# Side-chain changes in a minibinder against UPF0237 protein FC07_GL001371

The target was the UPF0237 protein FC07_GL001371 from Bacillota.

Target sequence: MSLLRAVVTVIGQDKIGIIAAVSQKLAELNINIVDVSQTIMQGNFTMMMMVSVPDKSDFDGIRSALQTTGTTLGVQIRIQREDIFTAMHDI

Starting minibinder sequence: SPFSFEEMTLEQLIQFGRQFAKFLKRFMKRHGLLSDDPEERRKQLKAGLKATFGDDVSPENQRAVLRALFQ

Modelled complex:
């Protein structure tokens, strides 16, 4: 099975409810969490996740679903495919 | 209350940038992509931060974050 990798970034103020809800939404989208890094910075919650996405997934739909989840939770959620980090940017 | 990159102070954005750089290094190492070329690593970090910040962080503040990271 071919997999695409991506980075999910979450920023907000409420750590406990955010982690559970984001992880649940990712599971509903068939997205596996490979690695997590989180930092609490003076009044801010920041979480970065490496995720794997099934090859045939609707990536724009996933981005929109995560954005909607973020709005509901009062946080901002971004997702960026790994190819932004590994492709030639100068061409 | 909702929180977004738009509401972060420059200090908070710089702190985010440092954590993003550490995370990106781990990501690149995991995939066997960690370049020996510091300029390639800087380009990839810049691209990643620009994509993550989007329009929510002004170009001026994005440059200030990069300046702090590359010192």
């Amino acid at each position: 099975m071919s997999l695409l990798r991506a980075v999910v970034t979450v920023i907000g103020q409420d750590k406990i409810g955010i982690i559970a809800a984001v992880s649940q939404k990712l599971a509903e989208l068939n997205i596996n969490i490979v690695d997590v890094s989180q930092t609490i910075m003076q009044g801010n919650f920041t979480m970065m996740m490496m995720v794997s996405v099934p090859d045939k997934s609707d990536f724009d739909g996933i981005r929109s679903a995560l954005q909607t989840t973020g709005t509901t939770l009062g946080v901002q959620i971004r997702i960026q495919r790994e190819d932004i980090f590994t492709a030639m940017h100068d061409i | 209350s909702p929180f977004s990159f738009e509401e972060m102070t420059l200090e908070q954005l710089i702190q985010f940038g440092r954590q993003f750089a550490k995370f990106l290094k781990r990501f690149m190492k995991r995939h066997g992509l960690l370049s020996d070329d510091p300029e390639e690593r800087r380009k990839q970090l810049k691209a990643g931060l620009k994509a993550t910040f989007g329009d929510d962080v002004s170009p001026e503040n994005q440059r200030a974050v990069l300046r702090a990271l590359f010192q």

All structures were computed, and every binding outcome was inferred from them rather than measured.

## The end of helix 1 and the adjoining loop

L33P made predicted binding much weaker than in the starting design, which remained the incumbent. Binder Leu33, in the loop after helix 1, had only grazed target Thr86, and the variant could not be placed reliably on the target. So light a contact hardly explains the loss, but proline may have distorted the loop by restricting its backbone.

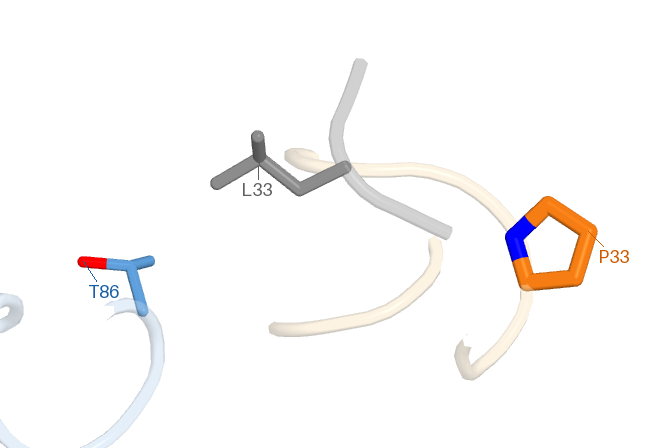
L33P is overlaid on the earlier pose, with the old side chain in gray, the new one in orange and target Thr86 in blue. The close-ups each come from a single predicted structure, whose polar contacts are dashed; the text counts only contacts that most of the models share.

H31Q gave a better predicted binder and became the incumbent. In helix 1, binder His31 had rested against target Arg5 and hydrogen-bonded to it. Gln31 stayed against that arginine and formed a hydrogen bond to target Glu82, while binder Phe27 gained contact with target Ala6. A flexible, neutral amide that both donates and accepts hydrogen bonds probably suited this patch of opposite charges.

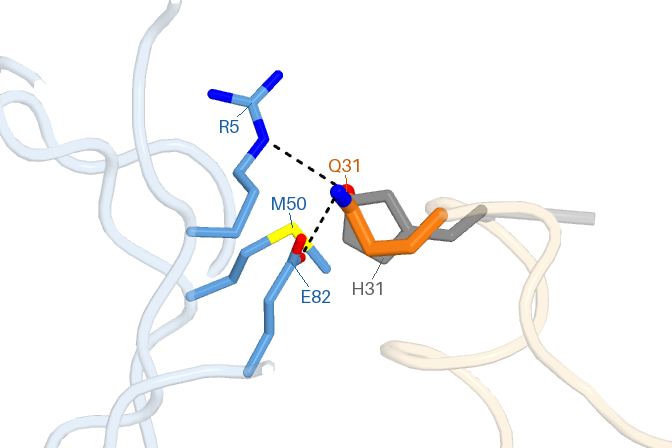
H31Q is shown with target Arg5, Met50 and Glu82.

## The N-terminal loop, the helices and the loop after helix 2

With F5K, Q12H and Q31K together, predicted binding was much weaker. Binder Phe5 had lain against target Ile11 and Gln76, whereas Lys5 found no lasting contact. Binder His12 gained a hydrogen bond to target Asn44, and binder Lys31 formed a salt bridge with target Glu82 but sat near the like charge of target Arg5. Either lost hydrophobic contact or repulsion could have outweighed the gains.

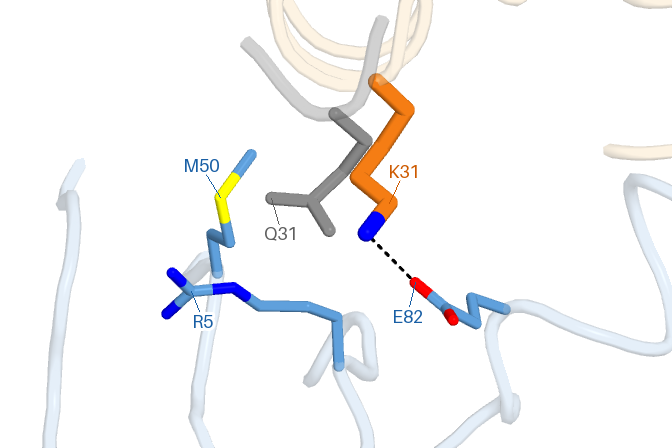
Q31K is shown with target Arg5, Met50 and Glu82.

Combining F3M, Q31M and Q44Y produced a poorer predicted binder with a different pose. Binder Phe3 had covered target Ile11, Gly12 and Asn44, while Met3 made only a backbone hydrogen bond to that asparagine. Binder Met31 lay by target Val34, Asp35 and Met50, and binder Tyr44 in helix 2 engaged target Gln80, Arg81 and Glu82. The rearrangement could not be assigned to any one change.

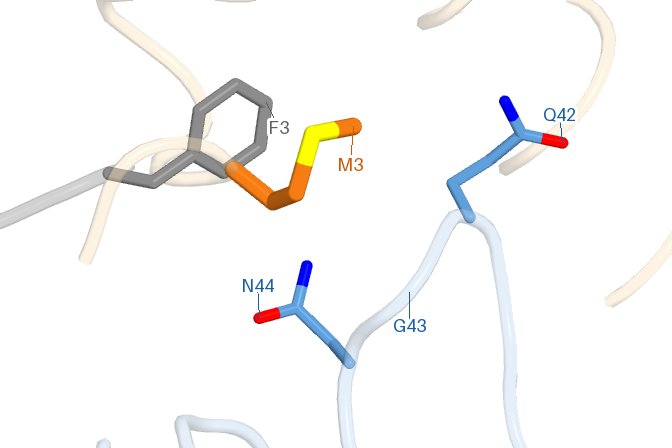
F3M is shown near target Gln42, Gly43 and Asn44, with the old binder overlaid on the new pose.

D56A alone weakened predicted binding. In the loop after helix 2, binder Asp56 had made a hydrogen bond to target Gln76 and a salt bridge with target Arg78. Alanine could supply neither and merely brushed the arginine. A new hydrogen bond from binder Glu6 to target Gln76 apparently did not compensate for the missing carboxylate.

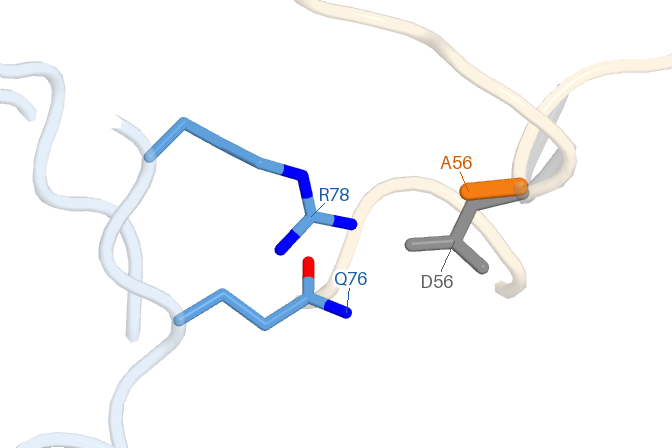
D56A is shown with target Gln76 and Arg78.

F3M with L33N left predicted binding about the same, and the incumbent was retained. Binder Met3 only skimmed target Ile11 and Gly12 and lacked the former backbone hydrogen bond to target Gly74. Binder Asn33 hydrogen-bonded to target Glu82, which leucine had simply leaned against, and kept contact with target Thr86. The effects may have offset each other, or both may have been small.

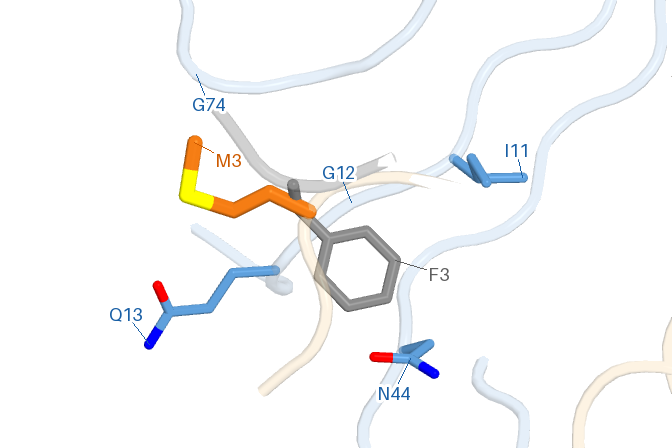
F3M is shown with target Ile11, Gly12, Asn44 and Gly74.

The variant carrying F5H, Q15H and R26K was a much poorer predicted binder. In the binder's first helix, Lys26 preserved the salt bridge with target Asp35, and His15 settled against target Met41. However, binder His5 held no stable contact, and binder Phe3 came away from target Ile11, Gly12 and Gly74. Loosening of the N-terminal loop by the more polar ring was a plausible cause, though not an isolated one.

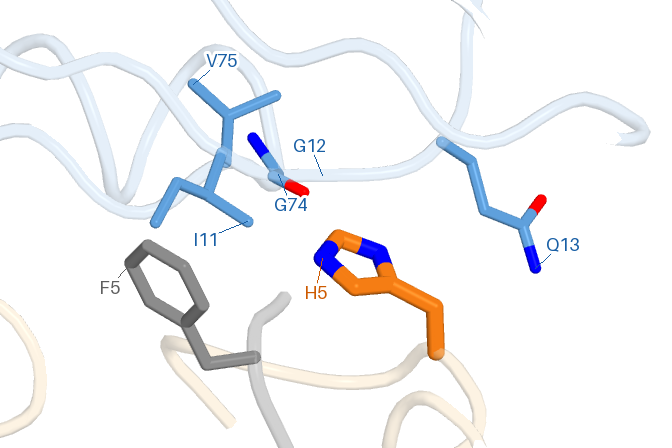
F5H is shown near target Ile11, Gly12 and Gly74, with the old binder overlaid on the new pose.

S4R, F5I and D56K together made predicted binding much weaker. Binder Arg4 remained peripheral, as serine had been, and binder Ile5 kept the contacts with target Ile11 and Gln76. Binder Lys56 lost the aspartate's bonds to target Gln76 and Arg78, leaving a positive side chain near the arginine. Given the D56A result, this charge reversal probably contributed.

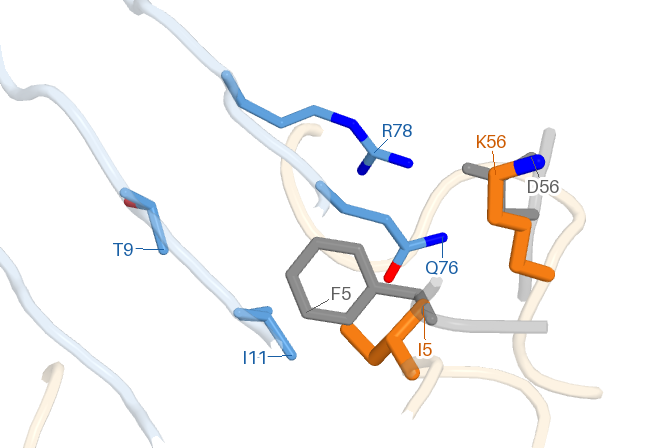
F5I and D56K are shown with target Thr9, Ile11, Gln76 and Arg78.

## The target surface around Ile11 and Met41

Predicted binding was stronger with M8F and Q15E, which joined H31Q in the incumbent. Binder Met8 had scarcely reached target Ile11, whereas Phe8 extended from the loop across target Ile11, Asn44 and Thr46. Binder Glu15 also met target Met41 more fully than glutamine had. The broad aromatic ring may have covered this strand surface well enough to offset lost loop contacts with target Gly74 and Gln76, although neither change was tested alone.

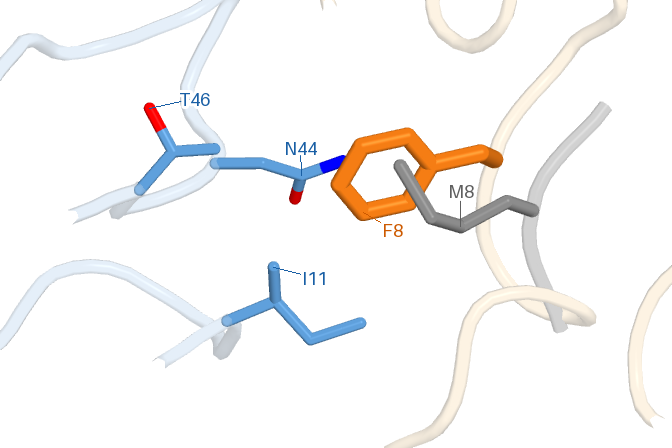
M8F is shown with target Ile11, Asn44 and Thr46.

F5P yielded a much poorer predicted binder than this new incumbent. Binder Phe5 had still rested on target Ile11, but Pro5 had no persistent partner. The backbone hydrogen bond from binder Ala51 to target Gln80 also disappeared. Proline both removes the aromatic ring and constrains the backbone, so lost packing and altered loop shape were each possible causes.

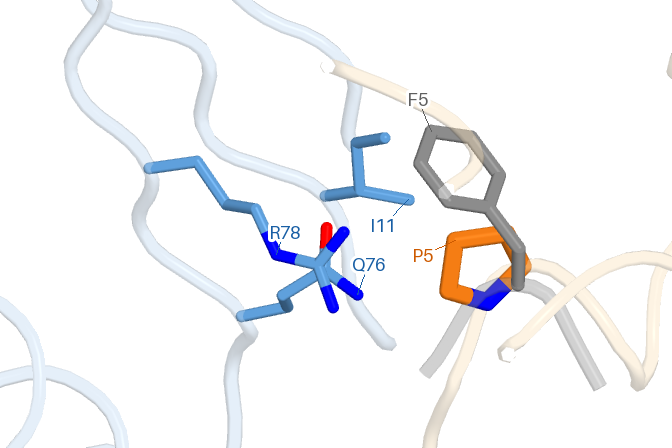
F5P is shown with target Ile11, Gln76 and Arg78.

Pairing F3I with F16V greatly weakened predicted binding. Binder Ile3 kept contact with target Gly12 and Gln13 but lost target Ile11. In helix 1, binder Val16 still met target Met41 and Thr46 but no longer reached target Met48. Both replacements were hydrophobic, which suggested that size or shape mattered at one or both positions.

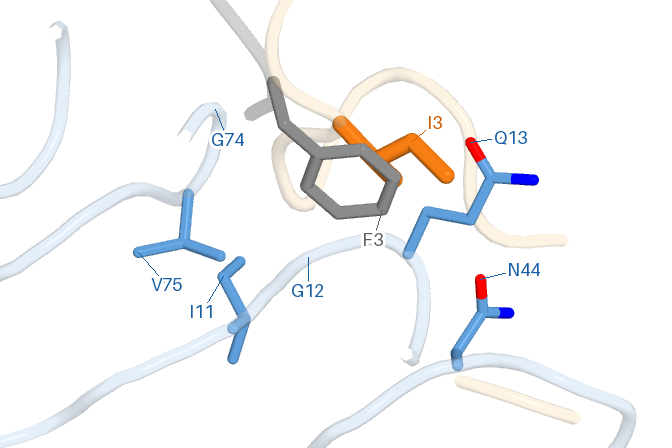
F3I is shown with target Ile11, Gly12 and Gln13.

For F3R with Q12A, predicted binding was much weaker. Binder Arg3 made only glancing contacts where phenylalanine had lain against target Ile11, Gly12 and Gln13. Binder Ala12 could not maintain glutamine's hydrogen bond to target Gln42. A charged group was probably a poor substitute for the ring, but the lost hydrogen bond may also have counted.

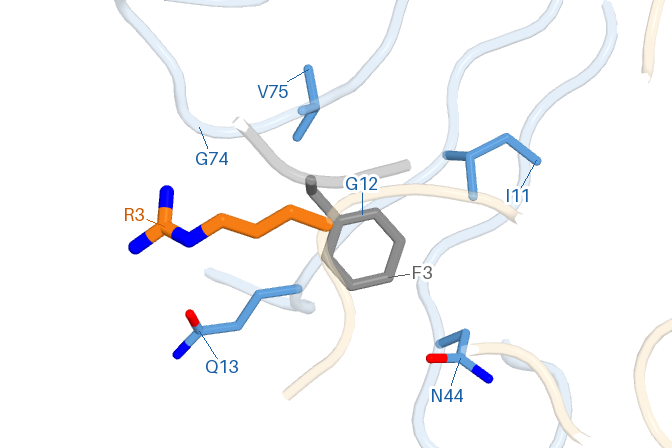
F3R is shown with target Ile11, Gly12, Gln13 and Gly74.

F3K, R30N and F53Q gave a much poorer predicted binder, and the pose shifted. Binder Lys3 only brushed target Asn44. Binder Asn30 lost arginine's salt bridge with target Asp35 and its contact with target Met50, while binder Gln53 in helix 2 lacked the earlier backbone hydrogen bond to target Arg78. With losses spread across the interface, no single cause could be identified.

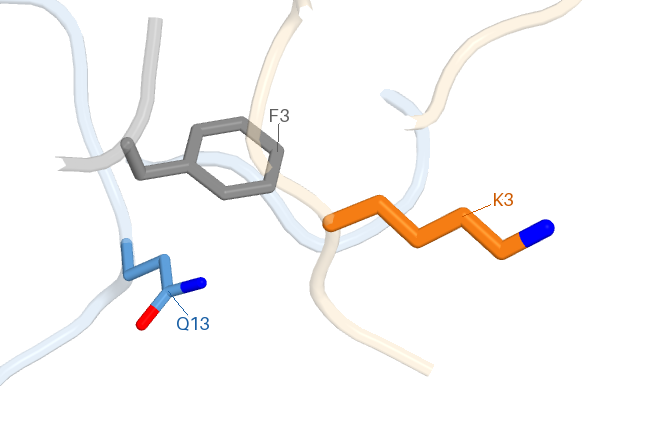
F3K is shown near target Gln13, with the old binder overlaid on the new pose.

After F5Y and F8P, predicted binding was much weaker. Binder Tyr5 kept contact with target Ile11 and extended to target Gly12 and Asn44, but binder Pro8 retained none of phenylalanine's contacts. Binder Phe3 also withdrew from target Gly12 and Gln13. The result was consistent with an important role for binder Phe8, although tyrosine might also have displaced its neighbor.

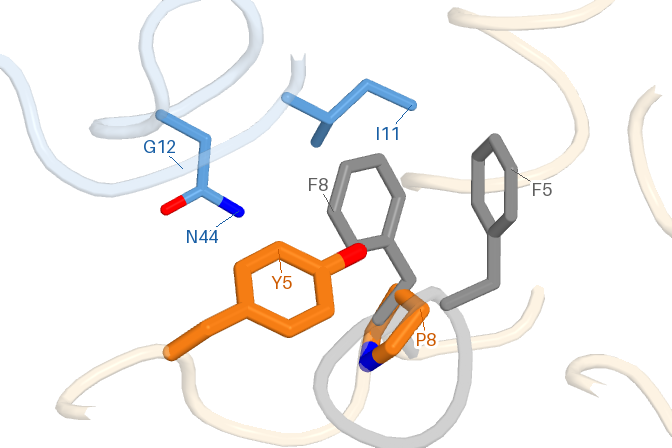
F5Y and F8P are shown near target Ile11, Gly12 and Asn44, with the old binder overlaid on the new pose.

## The faces of helices 1 and 2

Q19K left predicted binding essentially unchanged and did not displace the incumbent. In helix 1, binder Gln19 had contacted target Met41, and Lys19 reached target Thr39 as well. The longer side chain formed no salt bridge, and its added contact brought no evident benefit.

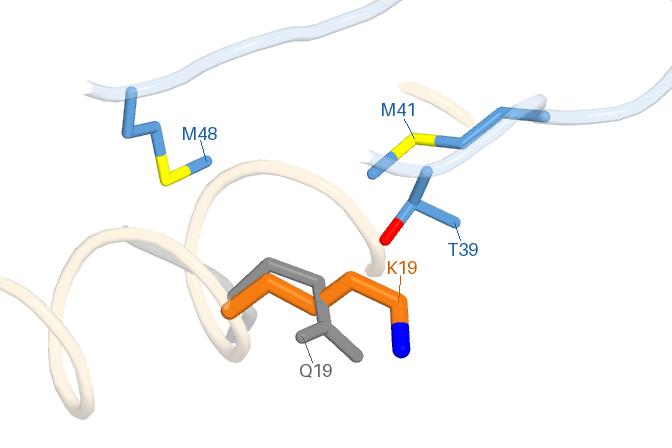
Q19K is shown with target Thr39, Met41 and Met48.

K46A was about as good a predicted binder as the incumbent and was not carried forward. Neither lysine nor alanine at this helix 2 position engaged the target consistently, which probably explained the tolerance. A hydrogen bond that the incumbent made between binder Gln31 and target Arg5 disappeared without apparent cost.

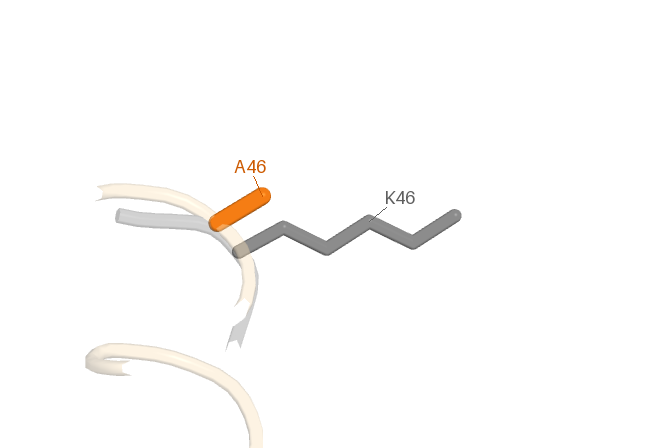
K46A is shown with no target residue close enough to be drawn.

Q19K, F27A and K43A together strengthened predicted binding, and this variant became the incumbent. Binder Phe27 had spanned target Arg5, Ala6, Val7, Met50, Glu82 and Phe85, whereas Ala27 met only target Asp35 and Met50. Nearby, binder Phe23 exchanged target Val7 for target Asp35 and Val36, and binder Arg26 gained a hydrogen bond to the backbone of target Val36. Binder Gln31 lost its bond to target Glu82.

Binder Lys19 again reached target Thr39 and Met41, and K43A removed only a faint contact with target Met88. Because Q19K alone had been neutral, one reasonable inference was that the smaller Ala27 let helix 1 settle closer to the target strand. A contribution from K43A, or from the combination, could not be excluded.

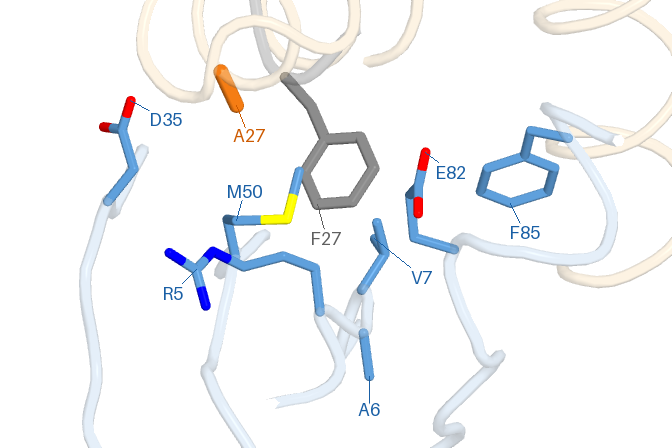
F27A is shown with target Arg5, Val7, Asp35, Met50, Glu82 and Phe85.

## The interface as a whole

The best design carried M8F, Q15E, Q19K, F27A, H31Q and K43A. It was a much better predicted binder than the starting design, and its interface was modelled with confidence.

Final sequence: SPFSFEEFTLEQLIEFGRKFAKFLKRAMKRQGLLSDDPEERRAQLKAGLKATFGDDVSPENQRAVLRALFQ

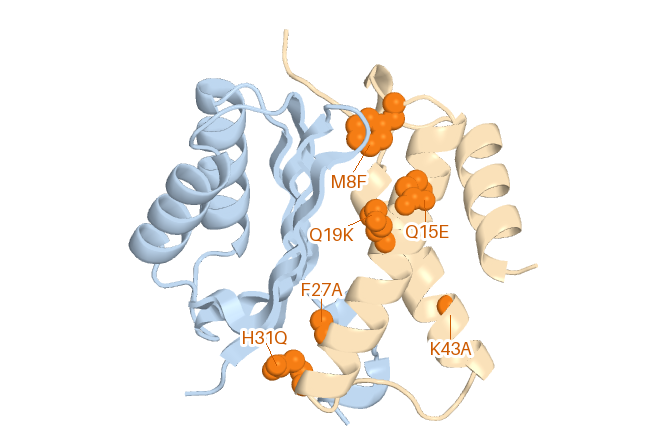
The final complex is shown with the target in pale blue, the binder in pale orange and the side chains that differ from the start as orange spheres.

The predictions favored large aromatic side chains over the target's strands. Binder Phe3, Phe5 and Phe8 gathered around target Ile11, while binder Phe16, Phe20 and Phe23 covered the surface around target Met48. Every variant that replaced Phe5 had much weaker predicted binding, although only proline was tested alone. Phe3 appeared less strictly required, since methionine was tolerated alongside L33N. Bulk was not needed everywhere, as the best design had alanine at binder position 27.

Around this core, the models favored complementary polar groups on the binder: acidic Asp56 against target Arg78 and Gln76, basic Arg26 and Arg30 against target Asp35, and neutral amides at Gln31 beside target Arg5 and at Gln12 beside target Gln42. Of these, only positions 31 and 56 were supported by single changes. The predictions argued against proline at binder loop positions 5 and 33 and against removing the acid at position 56. Less directly, the combined variants argued against proline at binder position 8, positive charges at positions 3, 5 and 31, and a smaller side chain at position 16.